Antibody Fv replacements against a bacterial urease-associated protein

The starting design was an antibody Fv that sat across a helix and the neighboring loops of a bacterial urease-associated protein.

Target: MALELRPNCEGCDKDLPPAATDAMICSYECTWCSACVDRLRNVCPNCGGGFVPRPIRPATEWRPGLSVAQRPASTRRVHMSFSWVQAQELSAALAGIDPAAR

Starting design: VH: QVQLVQSGAEVKKPGASVKVSCKASGYTFTEYDMNWVRQATGQGLEWMGGMMVGVGIAGYAQKFQGRVTMTTNTAISTAYMELSSLRSEDTAVYYCVRPGGRFVEDDDDDDNVPWGQGTLVTVSS VL: QSVLTQPPSASGTPGQRVTISCSGSSSDGGGYVFSWYQQLPGTAPKLLIYSNDERPSGVPDRFSGSKSGTSASLAIGGLQSEDEADYYCAASYPDSDDDHVFGGGTRLTVL

The two are predicted to dock like this:
């Protein structure tokens, strides 16, 4: 199963197309822009884990069958269901703990 | 089926505190957050705060910071909202609201947002 | 302070299409993700639209939401007498003191 490229930041609804360099993902593939991840202090409010930059899926088919055209991004927009205050309180509790130790 | 059942109406004097309970059933209590919203008579809705139930962490609207405490007892699937230093303008119906679940592996859960029946709190001098 | 402005009232006749606007301030920063709630007289509110334009299960497709910049719109097609209710928009503002904001509400009357 390949990484699902999601179309938007869950926090601010910013578009994060496949080529976006500021898309970040957590281990459950929640997708946030880098500005929102900074506000979260690298604490995913859905799982409590850290974020990494989302890999770029190439537009060019360098290897047969592997490109954005052949494996397109999801069109399902997802948004956080909780408030920023709740998310930031979780961040305050966890940000001082290295993600590997969480 | 999912239900949120709140404690009964309360009458309080200014300066007192009130603690409203919200008992949840029909779902795994710790997998969802719980929010509190109030509505003064004939007025609009006002978000007070919410709790990430599984981890026991609450966040409060700035207007209520310092006067509100949100807690849970997970053994009985119950959320609580306590508001202190009551004033007449705190007279309102108080609702618990379960937002949609993003953490649950079933994506269909994010559109189910049950509300409690409401608890009228009257503050009169 | 962040404010969501709705008209205080709206009206229509059965079968018509009615829209209710919700205007936010552009000065608050961040994205606006809107939801809509319906409150029938004497009842708790009910989620009608989330994520700007998504309908929960059980909400008829004659209800639709849309977003344009910092503003949102709720459209009700094929208006029915049971649609007479108060309607609230709501949005989250991540860069502001007002984390989760409701509009003032719109009283819809079905004539």
């Amino acid at each position: 199963m390949a990484l699902e490229l999601r179309p938007n930041c869950e926090g601010c609804d910013k578009d994060l197309p496949p080529a976006a360099t500021d898309a970040m993902i957590c281990s459950y593939e929640c997708t946030w822009c880098s500005a929102c991840v900074d506000r979260l202090r690298n604490v995913c409010p859905n799982c409590g884990g850290g974020f990494v930059p989302r890999p770029i899926r190439p537009a060019t088919e360098w290897r047969p069958g592997l490109s954005v055209a052949q494996r397109p991004a999801s069109t399902r927009r997802v948004h956080m269901s909780f408030s920023w205050v709740q998310a930031q309180e979780l961040s305050a509790a966890l940000a001082g703990i290295d993600p590997a130790a969480r | 089926q999912v239900q949120l059942v709140q404690s009964g109406a309360e009458v309080k004097k200014p300066g007192a505190s009130v603690k409203v309970s919200c008992k949840a059933s029909g779902y795994t209590f710790t997998e969802y957050d719980m929010n509190w919203v109030r509505q003064a008579t004939g007025q609009g809705l006002e978000w007070m705060g919410g709790m990430m139930v599984g981890v026991g962490i609450a966040g409060y609207a700035q207007k209520f910071q310092g006067r509100v405490t949100m807690t849970t007892n997970t053994a009985i699937s119950t959320a609580y909202m306590e508001l202190s230093s009551l004033r007449s303008e705190d007279t309102a119906v108080y609702y618990c609201v379960r937002p949609g679940g993003r953490f649950v592996e079933d994506d269909d859960d994010d559109d189910n947002v049950p509300w409690g029946q409401g608890t009228l709190v009257t503050v009169s001098s | 302070q962040s404010v969501l402005t709705q008209p205080p009232s709206a009206s229509g006749t059965p079968g018509q299409r009615v829209t209710i606007s919700c205007s936010g301030s552009s000065s608050d920063g961040g994205g606006y993700v809107f939801s809509w709630y319906q409150q029938l007289p004497g009842t708790a509110p009910k989620l009608l639209i989330y994520s700007n334009d998504e309908r929960p299960s059980g909400v008829p497709d004659r209800f639709s939401g849309s977003k344009s910049g910092t503003s949102a719109s709720l459209a009700i097609g094929g208006l029915q007498s049971e649609d007479e209710a108060d309607y609230y928009c709501a949005a989250s503002y991540p860069d502001s003191d007002d984390d989760h904001v409701f509009g003032g509400g719109t009283r819809l009357t079905v004539l």

Numbering is sequential along each chain, and residues without a heavy or light label belong to the target. All structures and effects here were computed from modelled interfaces, and none was measured.

Heavy CDR-H2 lay against the helix carrying Q86, E89 and L90, while light CDR-L3 met its beginning at W84 and V85. Heavy CDR-H3 formed salt bridges with E10 and R76, and light CDR-L1 and CDR-L2 gathered around D13 and H79.

The first design combined heavy G59K with light D95N. The glycine had grazed V85, Q86 and E89, and the aspartate had grazed R39. The variant was predicted to bind far less tightly than the parent sequence. No reliable pose emerged, and the two replacements could not be judged separately.

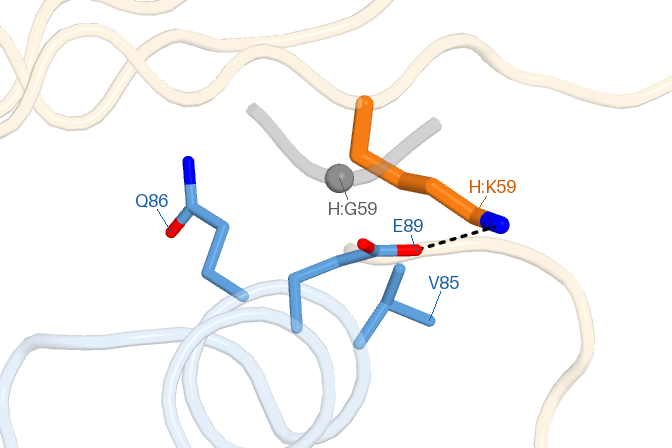
Heavy G59K beside V85, Q86 and E89, with the old side chain gray, the new one orange and target residues blue. The close-ups each come from a single predicted structure, whose polar contacts are dashed; a bond that most other predictions lack is treated as absent in the text.

Light N52H changed a CDR-L2 asparagine that brushed D13 and H79. The computed verdict was destabilizing for binding. The complex could not be placed with confidence, so contacts offered no explanation.

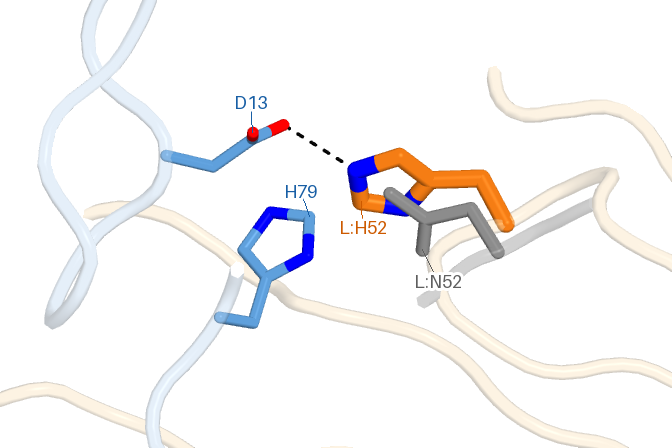
Light N52H with D13 and H79.

Heavy G50P replaced a CDR-H2 glycine in faint contact with Q86. With this replacement, the target was expected to find the Fv a looser partner. The pose was again uncertain, though proline's constrained backbone may have suited the site poorly.

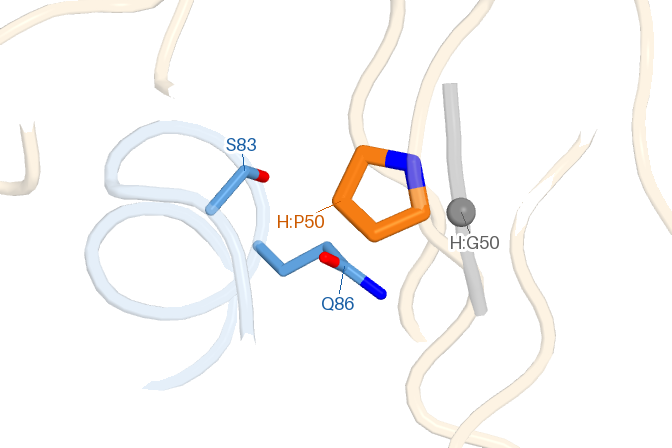
Heavy G50P laid onto the parent pose, near S83 and Q86.

Next came heavy R102Q with light G30W. The arginine had paired with E10 and rested on N46 and V78, close to the like charge of R6, while the glycine skimmed C12. The variant was predicted to bind about as well as the parent sequence. The glutamine hydrogen-bonded to the H79 backbone and touched M80, perhaps offsetting the lost salt bridge, and the tryptophan only brushed C12 and K14. Neither was kept.

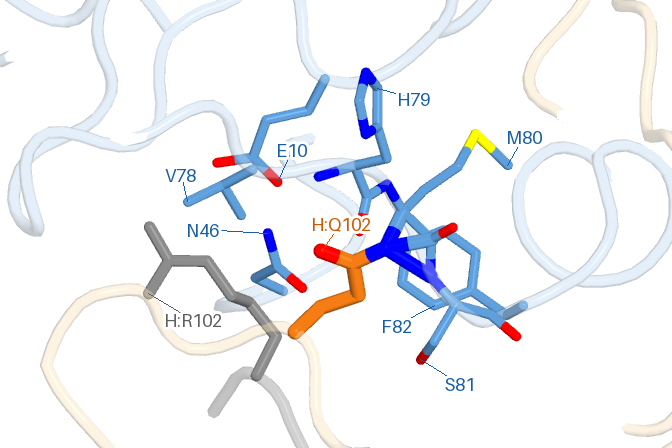
Heavy R102Q among E10, N46 and V78 through F82.

Heavy G100R altered a CDR-H3 glycine whose backbone hydrogen-bonded to S81. The modelled effect was stabilizing for binding, and this became the parent sequence. The arginine lay against S81 and hydrogen-bonded to the H79 backbone. A long donor side chain probably suited the loop's exposed carbonyls, outweighing light D99's lost side-chain bond to S83 and packing against V85.

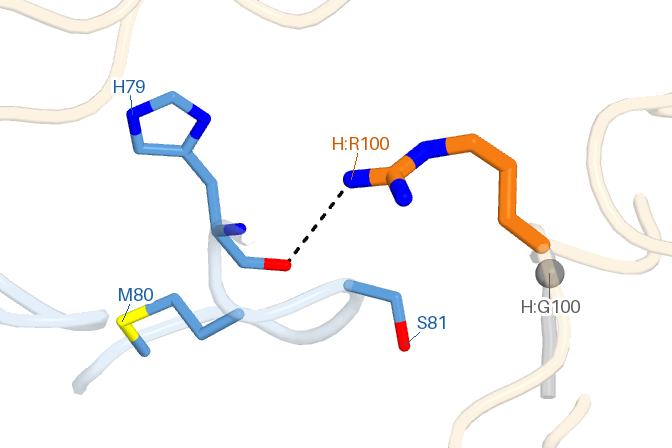
Heavy G100R with H79, M80 and S81.

Heavy G50V and heavy G59R together replaced the glycines skimming Q86 and, for heavy G59, also V85 and E89. The target was expected to find this a far looser partner. Both new side chains reached V85, the valine only faintly, but heavy M52 and heavy I57 lost L90, and heavy W47 lost S83. The added bulk may have displaced the helix.

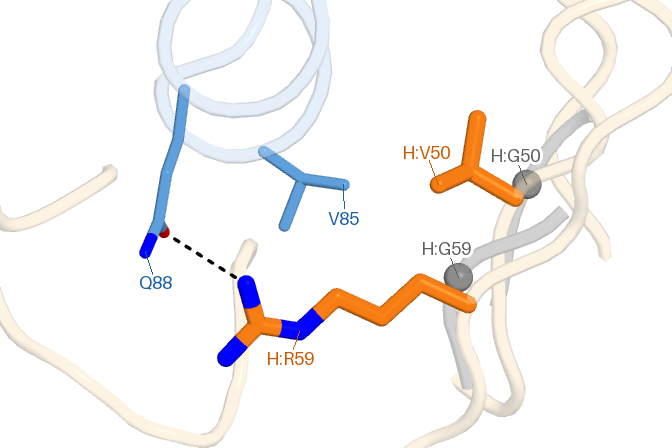
Heavy G59R and heavy G50V near V85 and Q88, with the old binder laid onto the new pose.

Heavy V55P came with light V33I. The heavy valine had grazed L90, and the light one rested on H79. The variant was predicted to bind more tightly, and both replacements were carried forward. The proline made no lasting contact, whereas the isoleucine spanned G11, D13 and H79. Elsewhere, heavy R102 met V78 and heavy D109 paired with R76. Fuller packing by the isoleucine was a plausible cause, but neither replacement was tested alone.

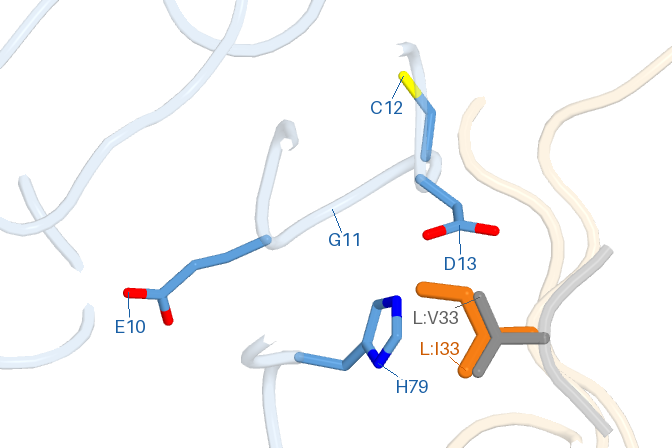
Light V33I beside E10 through D13 and H79.

Heavy M52F changed the CDR-H2 methionine lying against F82, Q86 and L90. The computed verdict was stabilizing for binding, and it joined the parent sequence. The phenylalanine kept those neighbors and added A87, although light P94 lost touch with R39. A broad, rigid ring likely filled this largely hydrophobic patch better than a flexible chain.

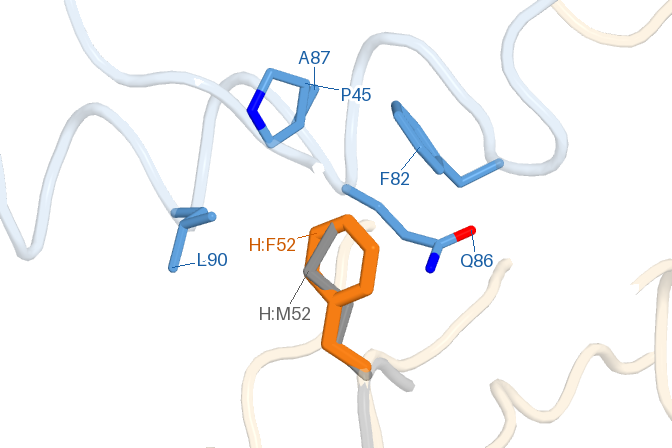
Heavy M52F with P45, F82, Q86, A87 and L90.

Heavy G59L put leucine in place of the glycine beside V85, Q86 and E89. The target was expected to find this Fv a much looser partner. No dependable pose was found, possibly because the helix left too little room for a side chain.

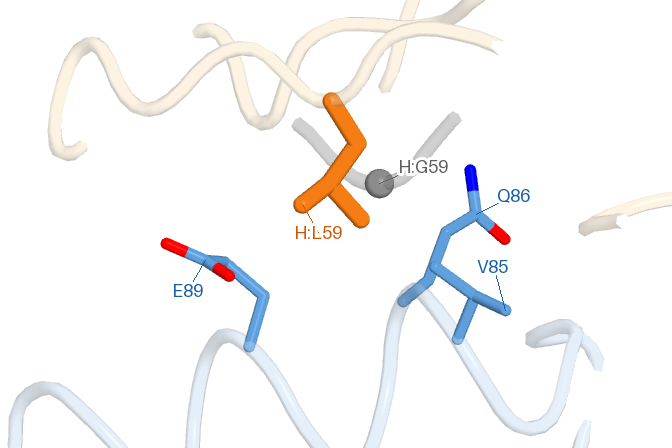
Heavy G59L beside V85, Q86 and E89.

The same heavy G59L was then paired with light Y93N, at a CDR-L3 tyrosine that brushed R39 and W84. The variant was predicted to bind far less tightly than the parent sequence. Its placement was also unresolved. Since the leucine alone had done similar damage, little could be learned about the asparagine.

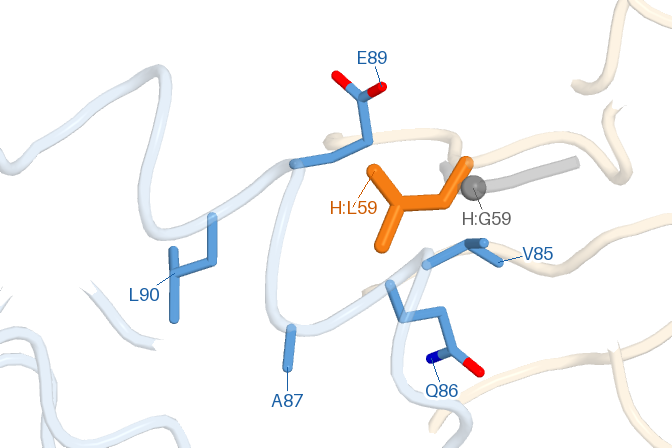
Heavy G59L laid onto the parent pose, near V85, Q86, A87, E89 and L90.

Heavy G59P brought a compact ring to that lightly touching glycine position. The modelled effect was strongly destabilizing for binding. The proline pressed against V85, Q86 and E89, and new hydrogen bonds formed elsewhere, but heavy F52 lost F82 and A87 while heavy W47 lost S83. Closer contact here apparently cost more valuable packing nearby.

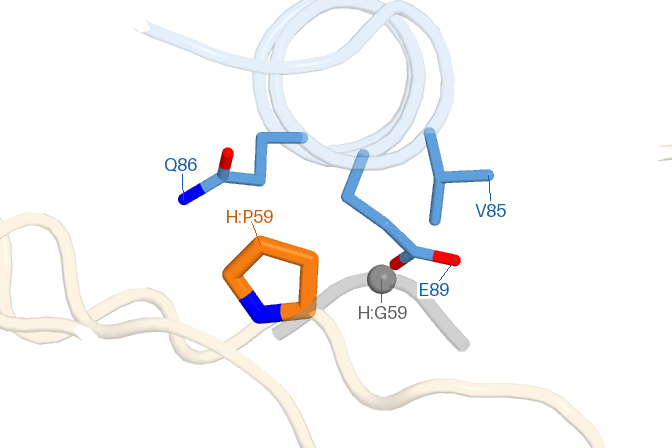
Heavy G59P with V85, Q86 and E89.

Heavy F52L replaced the ring covering F82, Q86, A87 and L90. The target was expected to find the leucine version a looser partner. Leucine held only Q86 and L90, and the salt bridge from heavy D109 to R76 disappeared. Hydrophobicity seemed insufficient without the reach to cover F82.

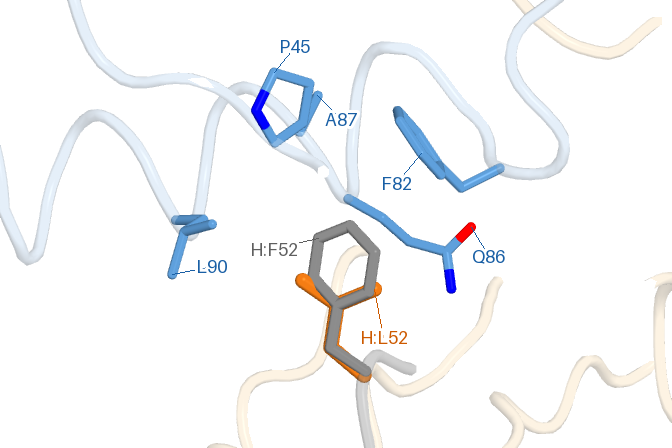
Heavy F52L with P45, F82, Q86, A87 and L90.

Heavy G59Q placed a flexible polar side chain where glycine skimmed the helix. The variant was predicted to bind much less tightly. Glutamine lay against V85 and E89, but despite some gains elsewhere, heavy W47 again lost S83 and light P94 lost C12 and R39. With such varied chemistry faring alike, space or backbone geometry looked like the constraint.

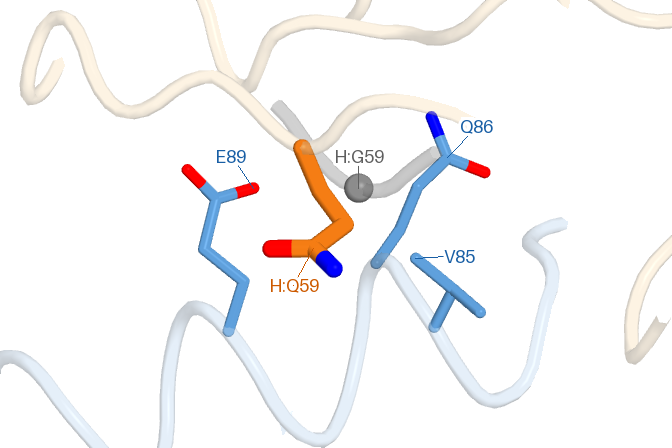
Heavy G59Q beside V85, Q86 and E89.

Light G31M was combined with light S51L. The glycine had brushed C12, and the serine both touched and hydrogen-bonded to H79. The computed verdict was strongly destabilizing for binding. Methionine settled against C12 and leucine against H79, but the serine's hydrogen bond was gone, as were the links from heavy R100 to the M80 backbone and heavy D109 to R76. Losing the hydroxyl may have mattered, though the methionine could also have contributed.

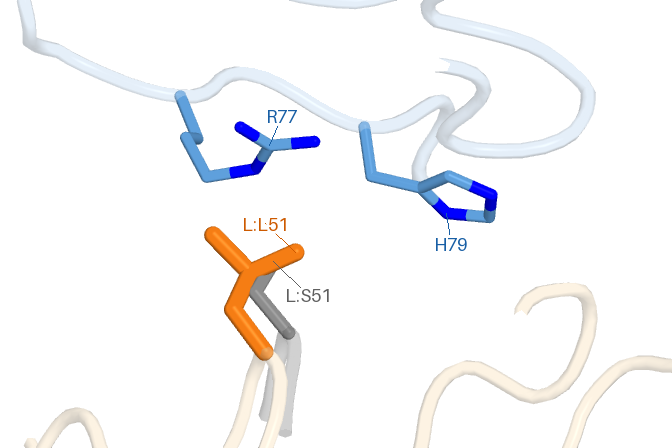
Light S51L with R77 and H79.

Heavy F52T exchanged the ring on F82, Q86, A87 and L90 for a small polar side chain. The target was expected to find this a far looser partner. Threonine merely grazed Q86, and several CDR-H3 contacts also lapsed. The larger drop than with leucine fitted a need to cover the hydrophobic patch.

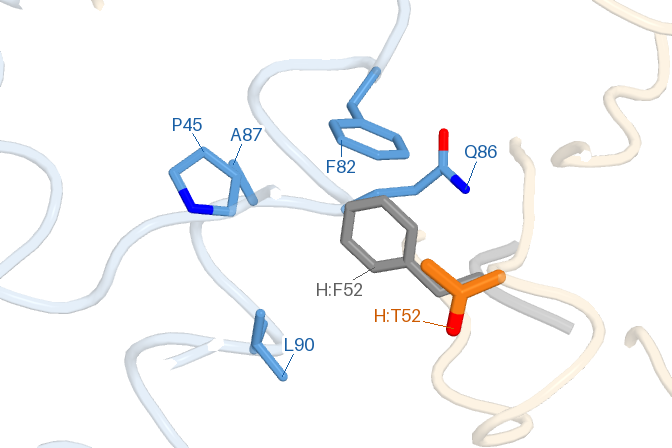
Heavy F52T with P45, F82, Q86, A87 and L90.

Light N52F was paired with light S92I. The asparagine had brushed D13 and H79, and the CDR-L3 serine had no lasting target contact. The variant was predicted to bind more tightly than the parent sequence, and both were kept. Phenylalanine lay against D13 and H79, isoleucine reached M80, and heavy F103 gained Y28, C30 and N46, although other CDR-H3 contacts were lost. Added nonpolar packing probably helped, but neither replacement could take sole credit, and histidine's earlier result showed that a ring at light position 52 was no guarantee.

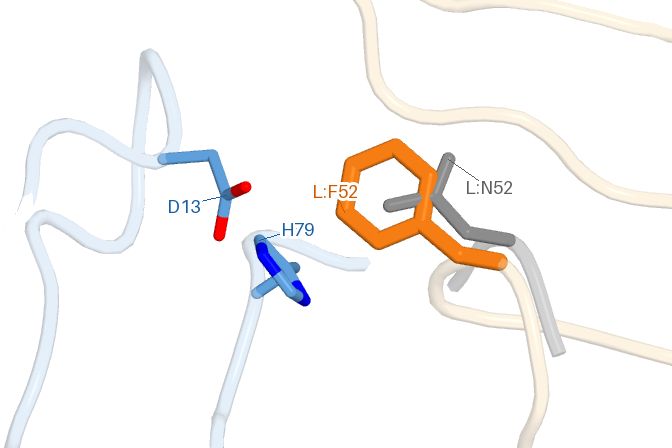
Light N52F with D13 and H79.

That design was the best overall, with predicted binding far better than at the start and a confidently modelled interface. It carried heavy M52F, V55P and G100R, and light V33I, N52F and S92I.

Final design: VH: QVQLVQSGAEVKKPGASVKVSCKASGYTFTEYDMNWVRQATGQGLEWMGGMFVGPGIAGYAQKFQGRVTMTTNTAISTAYMELSSLRSEDTAVYYCVRPRGRFVEDDDDDDNVPWGQGTLVTVSS VL: QSVLTQPPSASGTPGQRVTISCSGSSSDGGGYIFSWYQQLPGTAPKLLIYSFDERPSGVPDRFSGSKSGTSASLAIGGLQSEDEADYYCAAIYPDSDDDHVFGGGTRLTVL

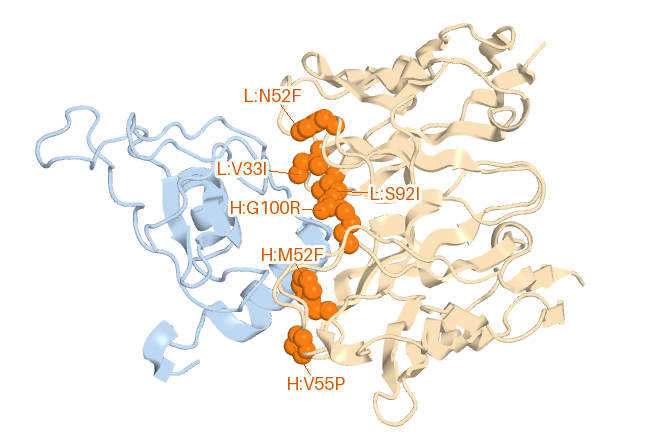
The final complex, with the target pale blue, the binder pale orange and side chains differing from the start as orange spheres.

At the target's helix, the predictions favored a large aromatic at heavy 52 covering F82, Q86, A87 and L90, flanked by heavy W47 and heavy I57, with light P94 on W84 and light D99 bonding to the W84 and V85 backbone. Along H79 to S81, they favored arginine at heavy 100 and, on evidence from paired replacements, nonpolar side chains at light 33, 52 and 92 around a retained light S51. Heavy F103 covered Y28, C30 and N46. Salt bridges joined heavy D109 to R76, light K67 to D13 and heavy R102 to E10, though the last appeared replaceable. The predictions argued against shrinking heavy F52, putting histidine at light 52, or replacing the glycines at heavy 50 and especially heavy 59, where sparse contact did not appear to mean spare room.